Side-chain replacements in an antibody Fv modelled against an ArsR-type domain

The target was an HTH arsR-type domain-containing protein from the Patescibacteria group, possibly a single domain of it: MTKIKTSKQLERHFKGVANHRRIEILFLIQKLDGITLDEIAERIRCNIKTTSEHARRLTQAGLVNKRYQGREVAHSLSPYGKKFFSFIRTFSHS

The starting Fv, with VH and VL each numbered sequentially, was: VH: EVKLLESGPGLVAPSESLSITCTISGFSVSKNDFSWIRQPPGKGLEWLGVIDYDGDTNFNSLFKSRLSITRDNSKSQVFLEMDSLQTDDTAMYYCAKDLKRMGFIYWGQGTSVTVSS VL: EIVMTQSPKFMSTSIGDRVNITCKATQNVNDVLTWYQQKPGQSPQALIFLADMRDTGVPARFTGSGSGTDFTLTINNVKSEDLADYFCLQDLQKPFTFGSGTKLEIK

Backbone model:
């Protein structure tokens, strides 16, 4: 049985992605599961500190999971992140 | 600011060897892969090979027997060596940061190499 | 080796037109396809990576589409500054291979 989220719980997901850089990062992670923070920073041409903050906000919003692989951090979409990506993708085809 | 700059001999005689240095600034080279690409005059791009962050190399089979790619992280440099040059090796030679499955980014301006008697 | 076949090789178009450039791979390359623009006398510059993601600073009139083996670069509302050669690249599988290129001229 799927639990129904409240409007406040949904707000958390939407606020976490309400930034064009974080939307780009979601698309990158979906296309390249396991992408590292350095790789994200290079591709979106942002400094590592700013990129780290974007990734942290996506994690706090429940959309991105982090996995530690030695000294590097791999990023993947959470189950909600995958659903949210599919939702956003629907709008990008307008 | 990220910058890649190729430095090569310009003119090489047939059957001689080519050595090009790519000097990198604006980021740490130790975690990064670099590819070499060339472009004959008026023609398309040819991938020559890549050197990974840990020093492992892969070469295009068309050039494999003639190529060597090395790196010196302490100098922020990547090196291309090619043996037994012929006139059809005349091209613009580029180094670029290899973003593994995301293409090549931060291309150098290229260095022109002419193979002529 | 994955061969990348580009079409057309040459195209002459007018300002304001819509242009489609195709790239076909002999094997599945997933979404791992980058489009480059090379203006006369310059190094290649990335336009689109991972088939459909615009690089930073690339105008919205450039769009990428496709997946697997068939890819398209679309240039809407062509401008005079779009005079260039266009190349696709697959870098999923070594050796990395470029398309043969498309020369775009503006009438």
């Amino acid at each position: 049985m799927t639990k129904i989220k409240t409007s406040k719980q949904l707000e958390r997901h939407f606020k976490g992605v309400a930034n064009h850089r974080r939307i780009e990062i979601l698309f990158l992670i979906q296309k390249l599961d396991g992408i590292t923070l350095d790789e994200i920073a290079e591709r979106i041409r942002c400094n590592i500190k700013t990129t780290s903050e974007h990734a942290r906000r996506l994690t706090q919003a429940g959309l991105v999971n982090k996995r530690y692989q030695g000294r590097e951090v791999a990023h993947s979409l959470s189950p909600y992140g995958k659903k949210f990506f599919s939702f956003i993708r629907t709008f990008s085809h307008s | 600011e990220v910058k890649l700059l190729e430095s090569g001999p310009g003119l090489v005689a047939p059957s001689e060897s080519l050595s090009i240095t790519c000097t990198i600034s604006g980021f740490s080279v130790s975690k990064n892969d670099f590819s070499w690409i060339r472009q004959p005059p008026g023609k398309g791009l040819e991938w020559l090979g890549v050197i990974d962050y840990d020093g492992d190399t892969n070469f295009n089979s068309l050039f494999k027997s003639r190529l060597s790619i090395t790196r010196d992280n302490s100098k922020s440099q990547v090196f291309l060596e090619m043996d037994s040059l012929q006139t059809d090796d005349t091209a613009m030679y580029y180094c670029a940061k290899d973003l593994k499955r995301m293409g090549f980014i931060y291309w150098g301006q290229g260095t022109s190499v002419t193979v002529s008697s | 080796e994955i061969v990348m076949t580009q079409s057309p090789k040459f195209m002459s178009t007018s300002i304001g037109d819509r242009v489609n450039i195709t790239c076909k791979a002999t094997q599945n390359v997933n979404d791992v396809l980058t489009w480059y623009q090379q203006k006369p006398g310059q190094s290649p510059q990335a336009l689109i990576f991972l088939a459909d993601m615009r690089d930073t600073g690339v105008p919205a009139r450039f769009t990428g589409s496709g997946s697997g083996t068939d890819f398209t670069l679309t240039i809407n509302n062509v401008k005079s500054e779009d005079l260039a050669d266009y190349f696709c690249l697959q870098d999923l599988q070594k050796p990395f291979t470029f398309g043969s290129g498309t020369k775009l001229e503006i009438k």

Nothing was measured at the bench, and all structures and effects on binding were computed.

1. The first design had serine in place of VL Thr56, a CDR-L2 residue that rested against target Arg45. Predicted affinity was essentially unchanged, and the starting Fv remained the incumbent. Serine kept the same contact, which suggested that threonine's methyl group added little there.

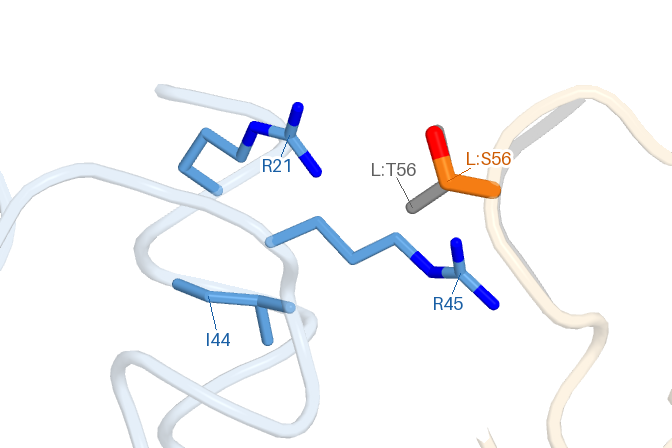
Serine in place of VL Thr56 near target Arg21, Ile44 and Arg45, with the old side chain gray, the new one orange and the target's residues blue. The close-ups each come from a single predicted structure, whose polar contacts are dashed; the text goes by what most predictions agree on, which may be fewer bonds.

2. Alanine in place of VL Val32 (CDR-L1) was combined with asparagine in place of VL Asp91 (CDR-L3). Neither original residue touched the target consistently. The design underperformed in silico and was dropped. The new residues also stayed clear of the target, while VH Met102 gained packing on target Glu39 and VH Ile105 on target Arg43. These contacts did not explain the decline.

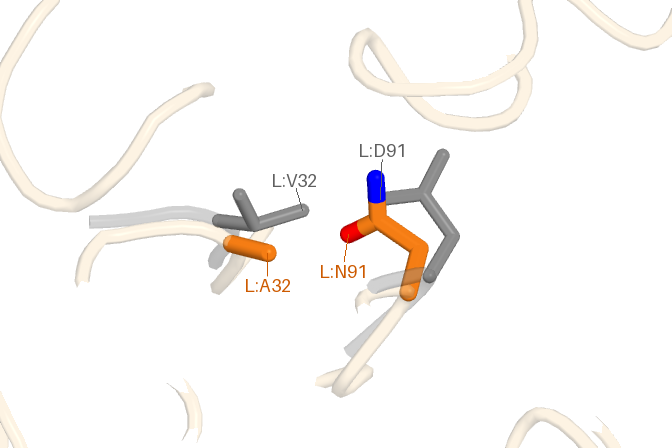
Alanine in place of VL Val32 and asparagine in place of VL Asp91, with no target residue near enough to draw.

3. In CDR-H3, tryptophan was put in place of VH Met102 and aspartate in place of VH Tyr106. The methionine lay against target Leu32, Ile35 and Arg43, whereas the tyrosine only grazed target Glu42 and Arg45. Predicted affinity fell sharply, and the incumbent stood. The model could not place the variant reliably. A bulky indole may have crowded the methionine's site, or the aspartate may have been repelled by target Glu42.

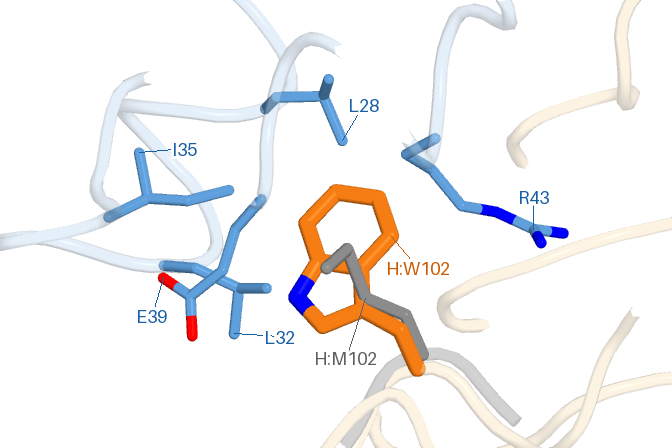
Tryptophan in place of VH Met102, overlaid on the earlier design's pose, with target Leu28, Leu32, Ile35, Glu39 and Arg43.

4. This design carried leucine in place of VH Asp98 and lysine in place of VH Arg101, both in CDR-H3, with leucine in place of VL Lys94 in CDR-L3. Only the arginine had a steady contact, against target Leu32. The modelled interaction got stronger, and the design became the incumbent. Lysine preserved that contact, and neither leucine engaged the target. VH Ile105, however, gained packing on target Glu42 and Arg43 and a backbone hydrogen bond to target Arg45. CDR-H3 may have settled more snugly, though no single replacement could be credited.

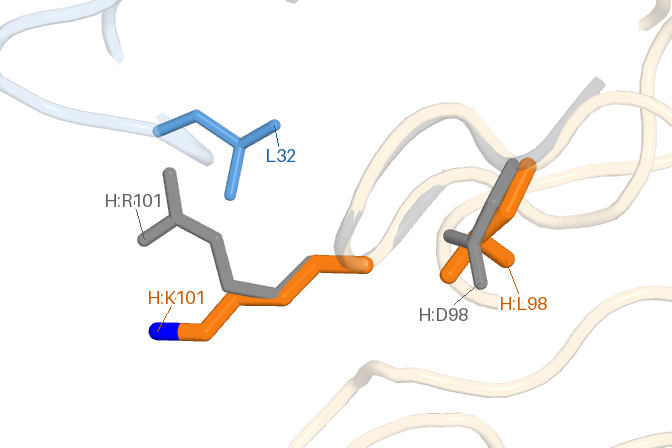
Lysine in place of VH Arg101 and leucine in place of VH Asp98, with target Leu32.

5. Tyrosine alone was tried in place of VH Met102, which now made a backbone hydrogen bond to target Arg43 besides its earlier packing. By the model, the design was much less likely to bind, and it was discarded. No dependable binding arrangement emerged. The largely nonpolar patch between target Leu32, Ile35 and the stem of Arg43 seemed to suit a slender, flexible side chain better than a rigid ring, consistent with the tryptophan variant.

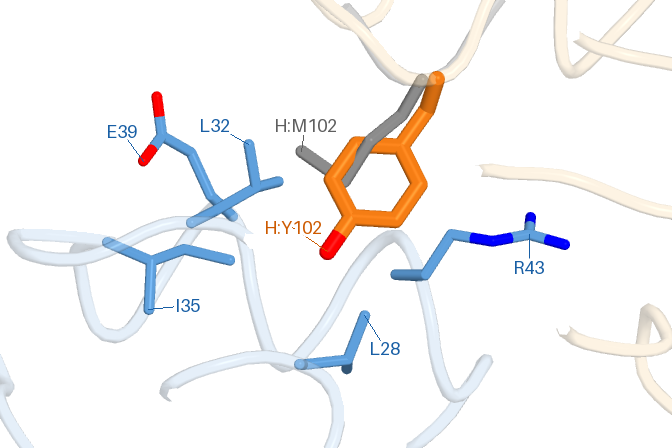
Tyrosine in place of VH Met102, with target Leu28, Leu32, Ile35, Glu39 and Arg43.

6. Aspartate in place of VH Tyr106 was joined by aspartate in place of VL Leu50 and glycine in place of VL Thr56. The tyrosine now leaned on target Glu42. The leucine, in CDR-L2, covered target Lys31 and Leu32 and made a backbone hydrogen bond to the lysine. The threonine touched target Arg45 and hydrogen-bonded to the backbone of target Ile44. A large decrease in predicted affinity left the incumbent in place. The complex was too uncertain to yield contacts, but lost nonpolar packing and a new charge near target Glu42 were plausible causes.

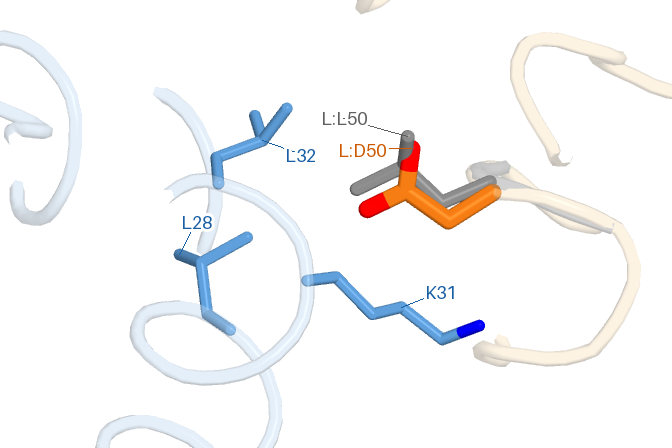
Aspartate in place of VL Leu50, superimposed on the earlier design's pose, with target Leu28, Lys31 and Leu32.

7. The next design had glutamate in place of VL Asp31, which formed a salt bridge from CDR-L1 to target Lys31. Predicted affinity rose, and the replacement was carried into the new incumbent. The salt bridge persisted. Glutamate's extra methylene probably let the same charge reach this helical lysine with better geometry.

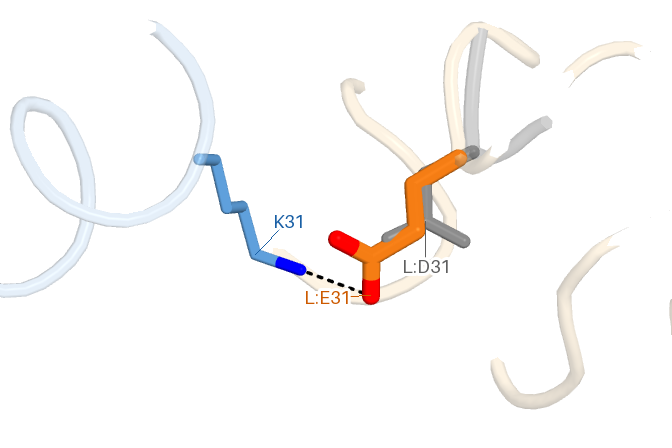
Glutamate in place of VL Asp31, beside target Lys31.

8. CDR-H3 received serine in place of VH Lys97, tyrosine in place of VH Leu99 and glutamate in place of VH Met102. The lysine packed on and formed a salt bridge with target Glu42, the leucine lay along target Glu39, Glu42 and Arg43, and the methionine occupied its nonpolar patch. The design underperformed badly in silico and was set aside. Its position on the target was unresolved. Losing the salt bridge, adding a ring and putting charge against nonpolar residues could each have contributed.

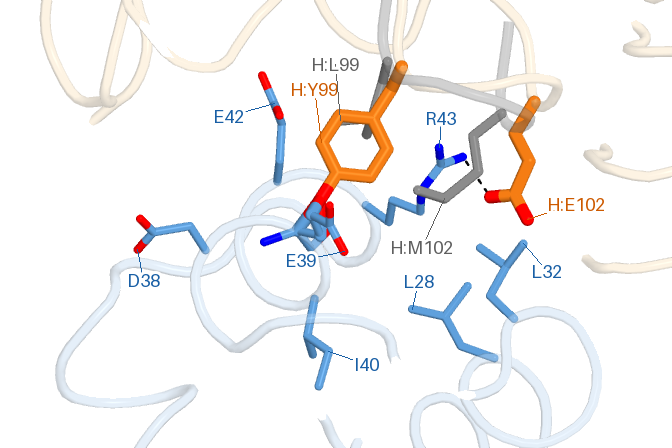
Glutamate in place of VH Met102 and tyrosine in place of VH Leu99, with target Leu32, Glu39, Glu42, Arg43 and their neighbours.

9. Tryptophan in place of VH Met102 returned, now with glutamine in place of VL Phe49 and glutamate in place of VL Leu50. The phenylalanine, a framework residue, pressed against target Arg43, while the methionine and leucine both touched target Leu32. The modelled interaction got far weaker, and nothing was kept. No credible complex was obtained. Crowding by tryptophan and the exchange of nonpolar VL side chains for polar ones were likely, but inseparable, explanations.

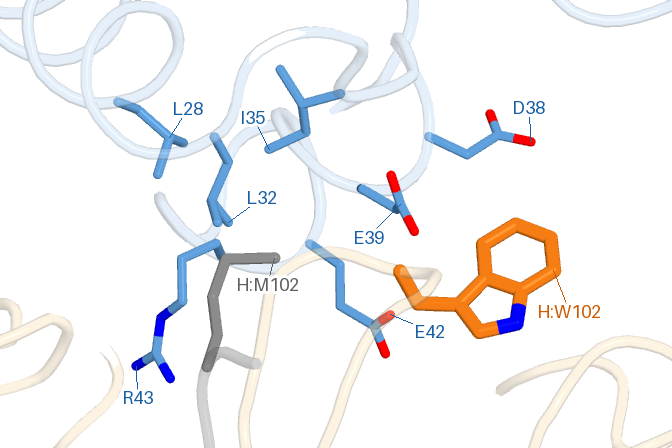
Tryptophan in place of VH Met102, laid over the earlier design's pose, with target Leu32, Ile35, Arg43 and nearby residues.

10. Phenylalanine in place of VH Leu99 was combined with glutamate in place of both VH Met102 and VL Phe49. All the original residues packed around target Arg43. Predicted affinity dropped steeply, so the incumbent was retained. The model found no settled placement. Although acids can pair with arginine, the result suggested that nonpolar cover mattered more here, and nearby target Glu39 and Glu42 may have opposed the added charge.

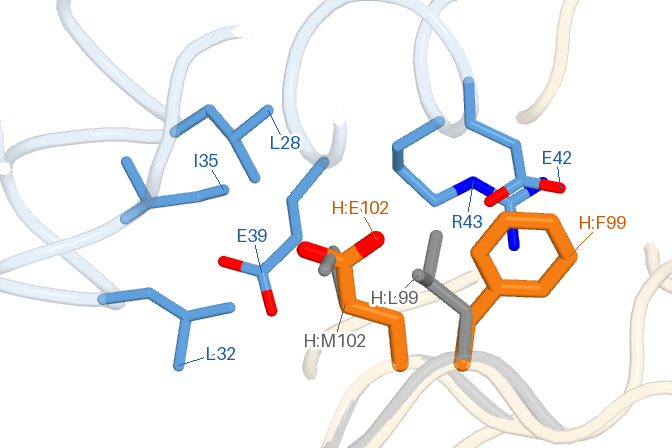
Glutamate in place of VH Met102 and phenylalanine in place of VH Leu99, on the earlier design's pose, with target Leu32, Ile35, Glu39, Glu42 and Arg43.

11. In CDR-L2, asparagine was put in place of VL Asp55 and isoleucine in place of VL Thr56. The aspartate formed salt bridges with target Arg43 and Arg45, and the threonine lay against the latter. The model judged the design less likely to bind, and it was not adopted. Asparagine offered only a hydrogen bond to target Arg43, while isoleucine packed on target Ile44 and Arg45. VH Ile105 lost its packing on target Arg43 and its backbone hydrogen bond to target Arg45. The missing charge was a plausible cause, though it was not tested alone.

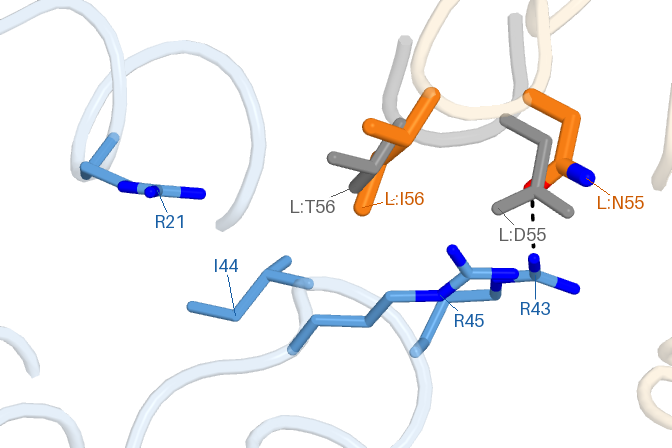
Isoleucine in place of VL Thr56 and asparagine in place of VL Asp55, with target Arg21, Arg43, Ile44 and Arg45.

12. Methionine in place of VH Leu99 was paired with alanine in place of VL Phe49. The leucine touched target Glu39, Glu42 and Arg43, and the phenylalanine covered that arginine. Predicted affinity decreased greatly, and both replacements were abandoned. Methionine reproduced the leucine's contacts, but alanine scarcely reached target Arg43. The arginine gained backbone hydrogen bonds with VL Met53 and Arg54, while losing its bond to VH Met102 and its packing with VH Ile105. VH Met102 also left target Ile35. Removing the ring may have let the arginine shift toward VL.

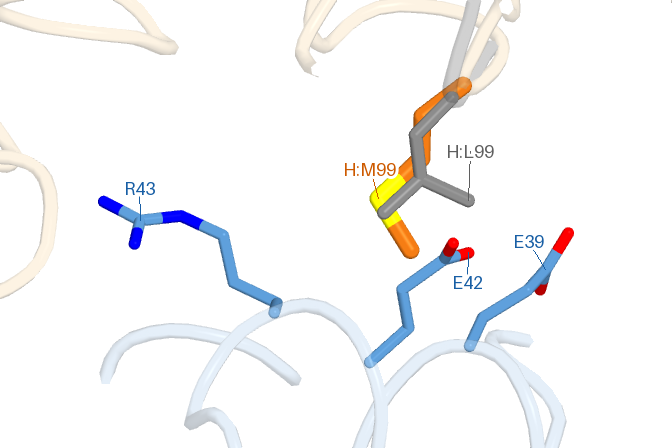
Methionine in place of VH Leu99, with target Glu39, Glu42 and Arg43.

13. Tyrosine in place of VH Ile105 accompanied glutamate in place of VL Phe49. The isoleucine packed on target Glu42 and Arg43 and had a backbone hydrogen bond to target Arg45, while the phenylalanine also lay on Arg43. In silico, the design underperformed the incumbent by a wide margin and was rejected. Its docking was too doubtful to interpret. Either added bulk in CDR-H3 or the loss of the framework ring could have been responsible.

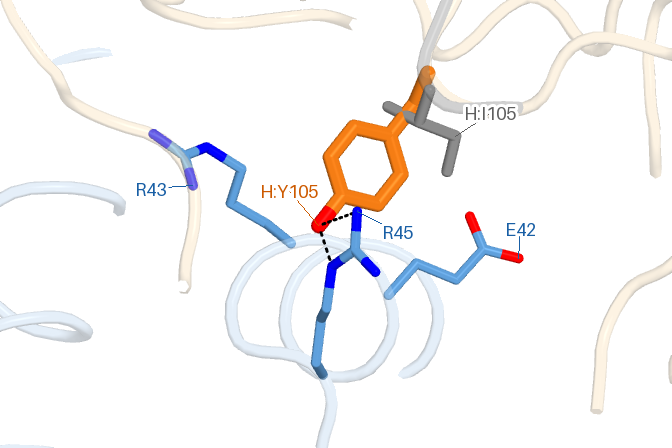
Tyrosine in place of VH Ile105, with target Glu42, Arg43 and Arg45.

14. CDR-H2 received histidine in place of VH Tyr53 and lysine in place of VH Asp56, neither of which made steady contact with the target. Predicted affinity increased, and this design took over as the incumbent. The new side chains were likewise away from the target, so direct contacts offered no explanation.

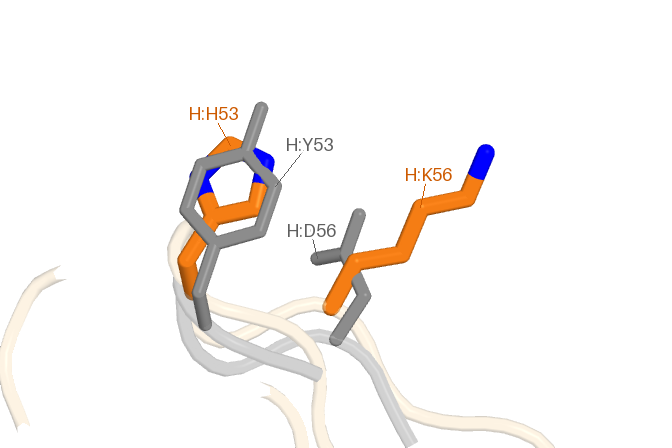
Histidine in place of VH Tyr53 and lysine in place of VH Asp56, with no target residue within drawing range.

15. Threonine alone was tried in place of VL Phe49, the ring lying on target Arg43. The modelled interaction weakened, and phenylalanine was retained. Threonine packed on the arginine and hydrogen-bonded to it, and the arginine again gained backbone hydrogen bonds with VL Met53 and Arg54. VH Met102 lost its contact with target Ile35 and its bond to target Arg43, and VH Ile105 left target Glu42. The resemblance to the alanine variant suggested that the ring held the arginine where CDR-H3 could best engage it.

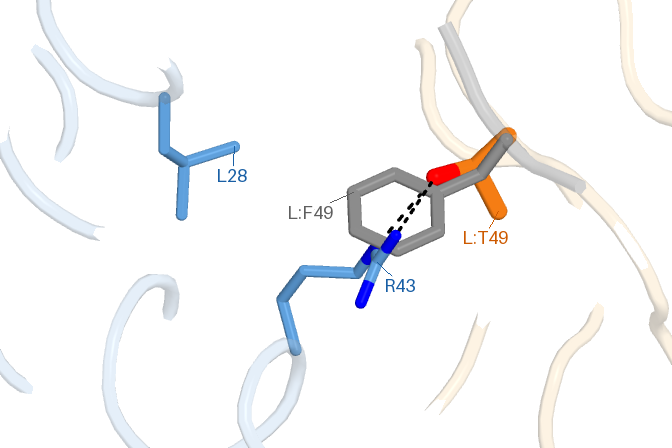
Threonine in place of VL Phe49, with target Leu28 and Arg43.

Design 14 was the best overall, with a predicted affinity far above that of the starting Fv, although its modelled interface was only moderately certain. It had acquired VH His53, Lys56, Leu98 and Lys101, and VL Glu31 and Leu94.

Its sequence was: VH: EVKLLESGPGLVAPSESLSITCTISGFSVSKNDFSWIRQPPGKGLEWLGVIDHDGKTNFNSLFKSRLSITRDNSKSQVFLEMDSLQTDDTAMYYCAKLLKKMGFIYWGQGTSVTVSS VL: EIVMTQSPKFMSTSIGDRVNITCKATQNVNEVLTWYQQKPGQSPQALIFLADMRDTGVPARFTGSGSGTDFTLTINNVKSEDLADYFCLQDLQLPFTFGSGTKLEIK

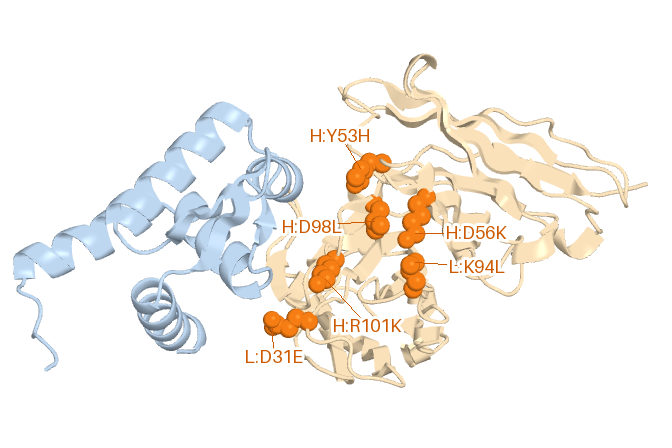
The whole final complex, with the target pale blue, the binder pale orange and side chains that differ from the start as orange spheres.

The predictions favored surrounding target Arg43 with nonpolar side chains: an aromatic ring at VL Phe49, a flexible methionine at VH Met102 that also reached target Leu32 and Ile35, and aliphatic residues at VH Leu99 and Ile105. VL Leu50 and Met53 extended this packing toward target Leu28, Lys31 and Leu32. Complementary charges completed the modelled interface, with VH Lys97 facing target Glu42, VL Asp55 facing target Arg43 and Arg45, and VL Glu31 and Asp52 facing target Lys31. Glutamate was preferred to aspartate at VL position 31, and either threonine or serine served at VL position 56 in the starting Fv.

The model disfavored a ring at VH position 102 and a smaller polar residue at VL position 49, both shown by single replacements. On weaker evidence from combined replacements, it also argued against putting acids at the packing positions, adding rings at VH positions 99 and 105, or removing the salt bridges.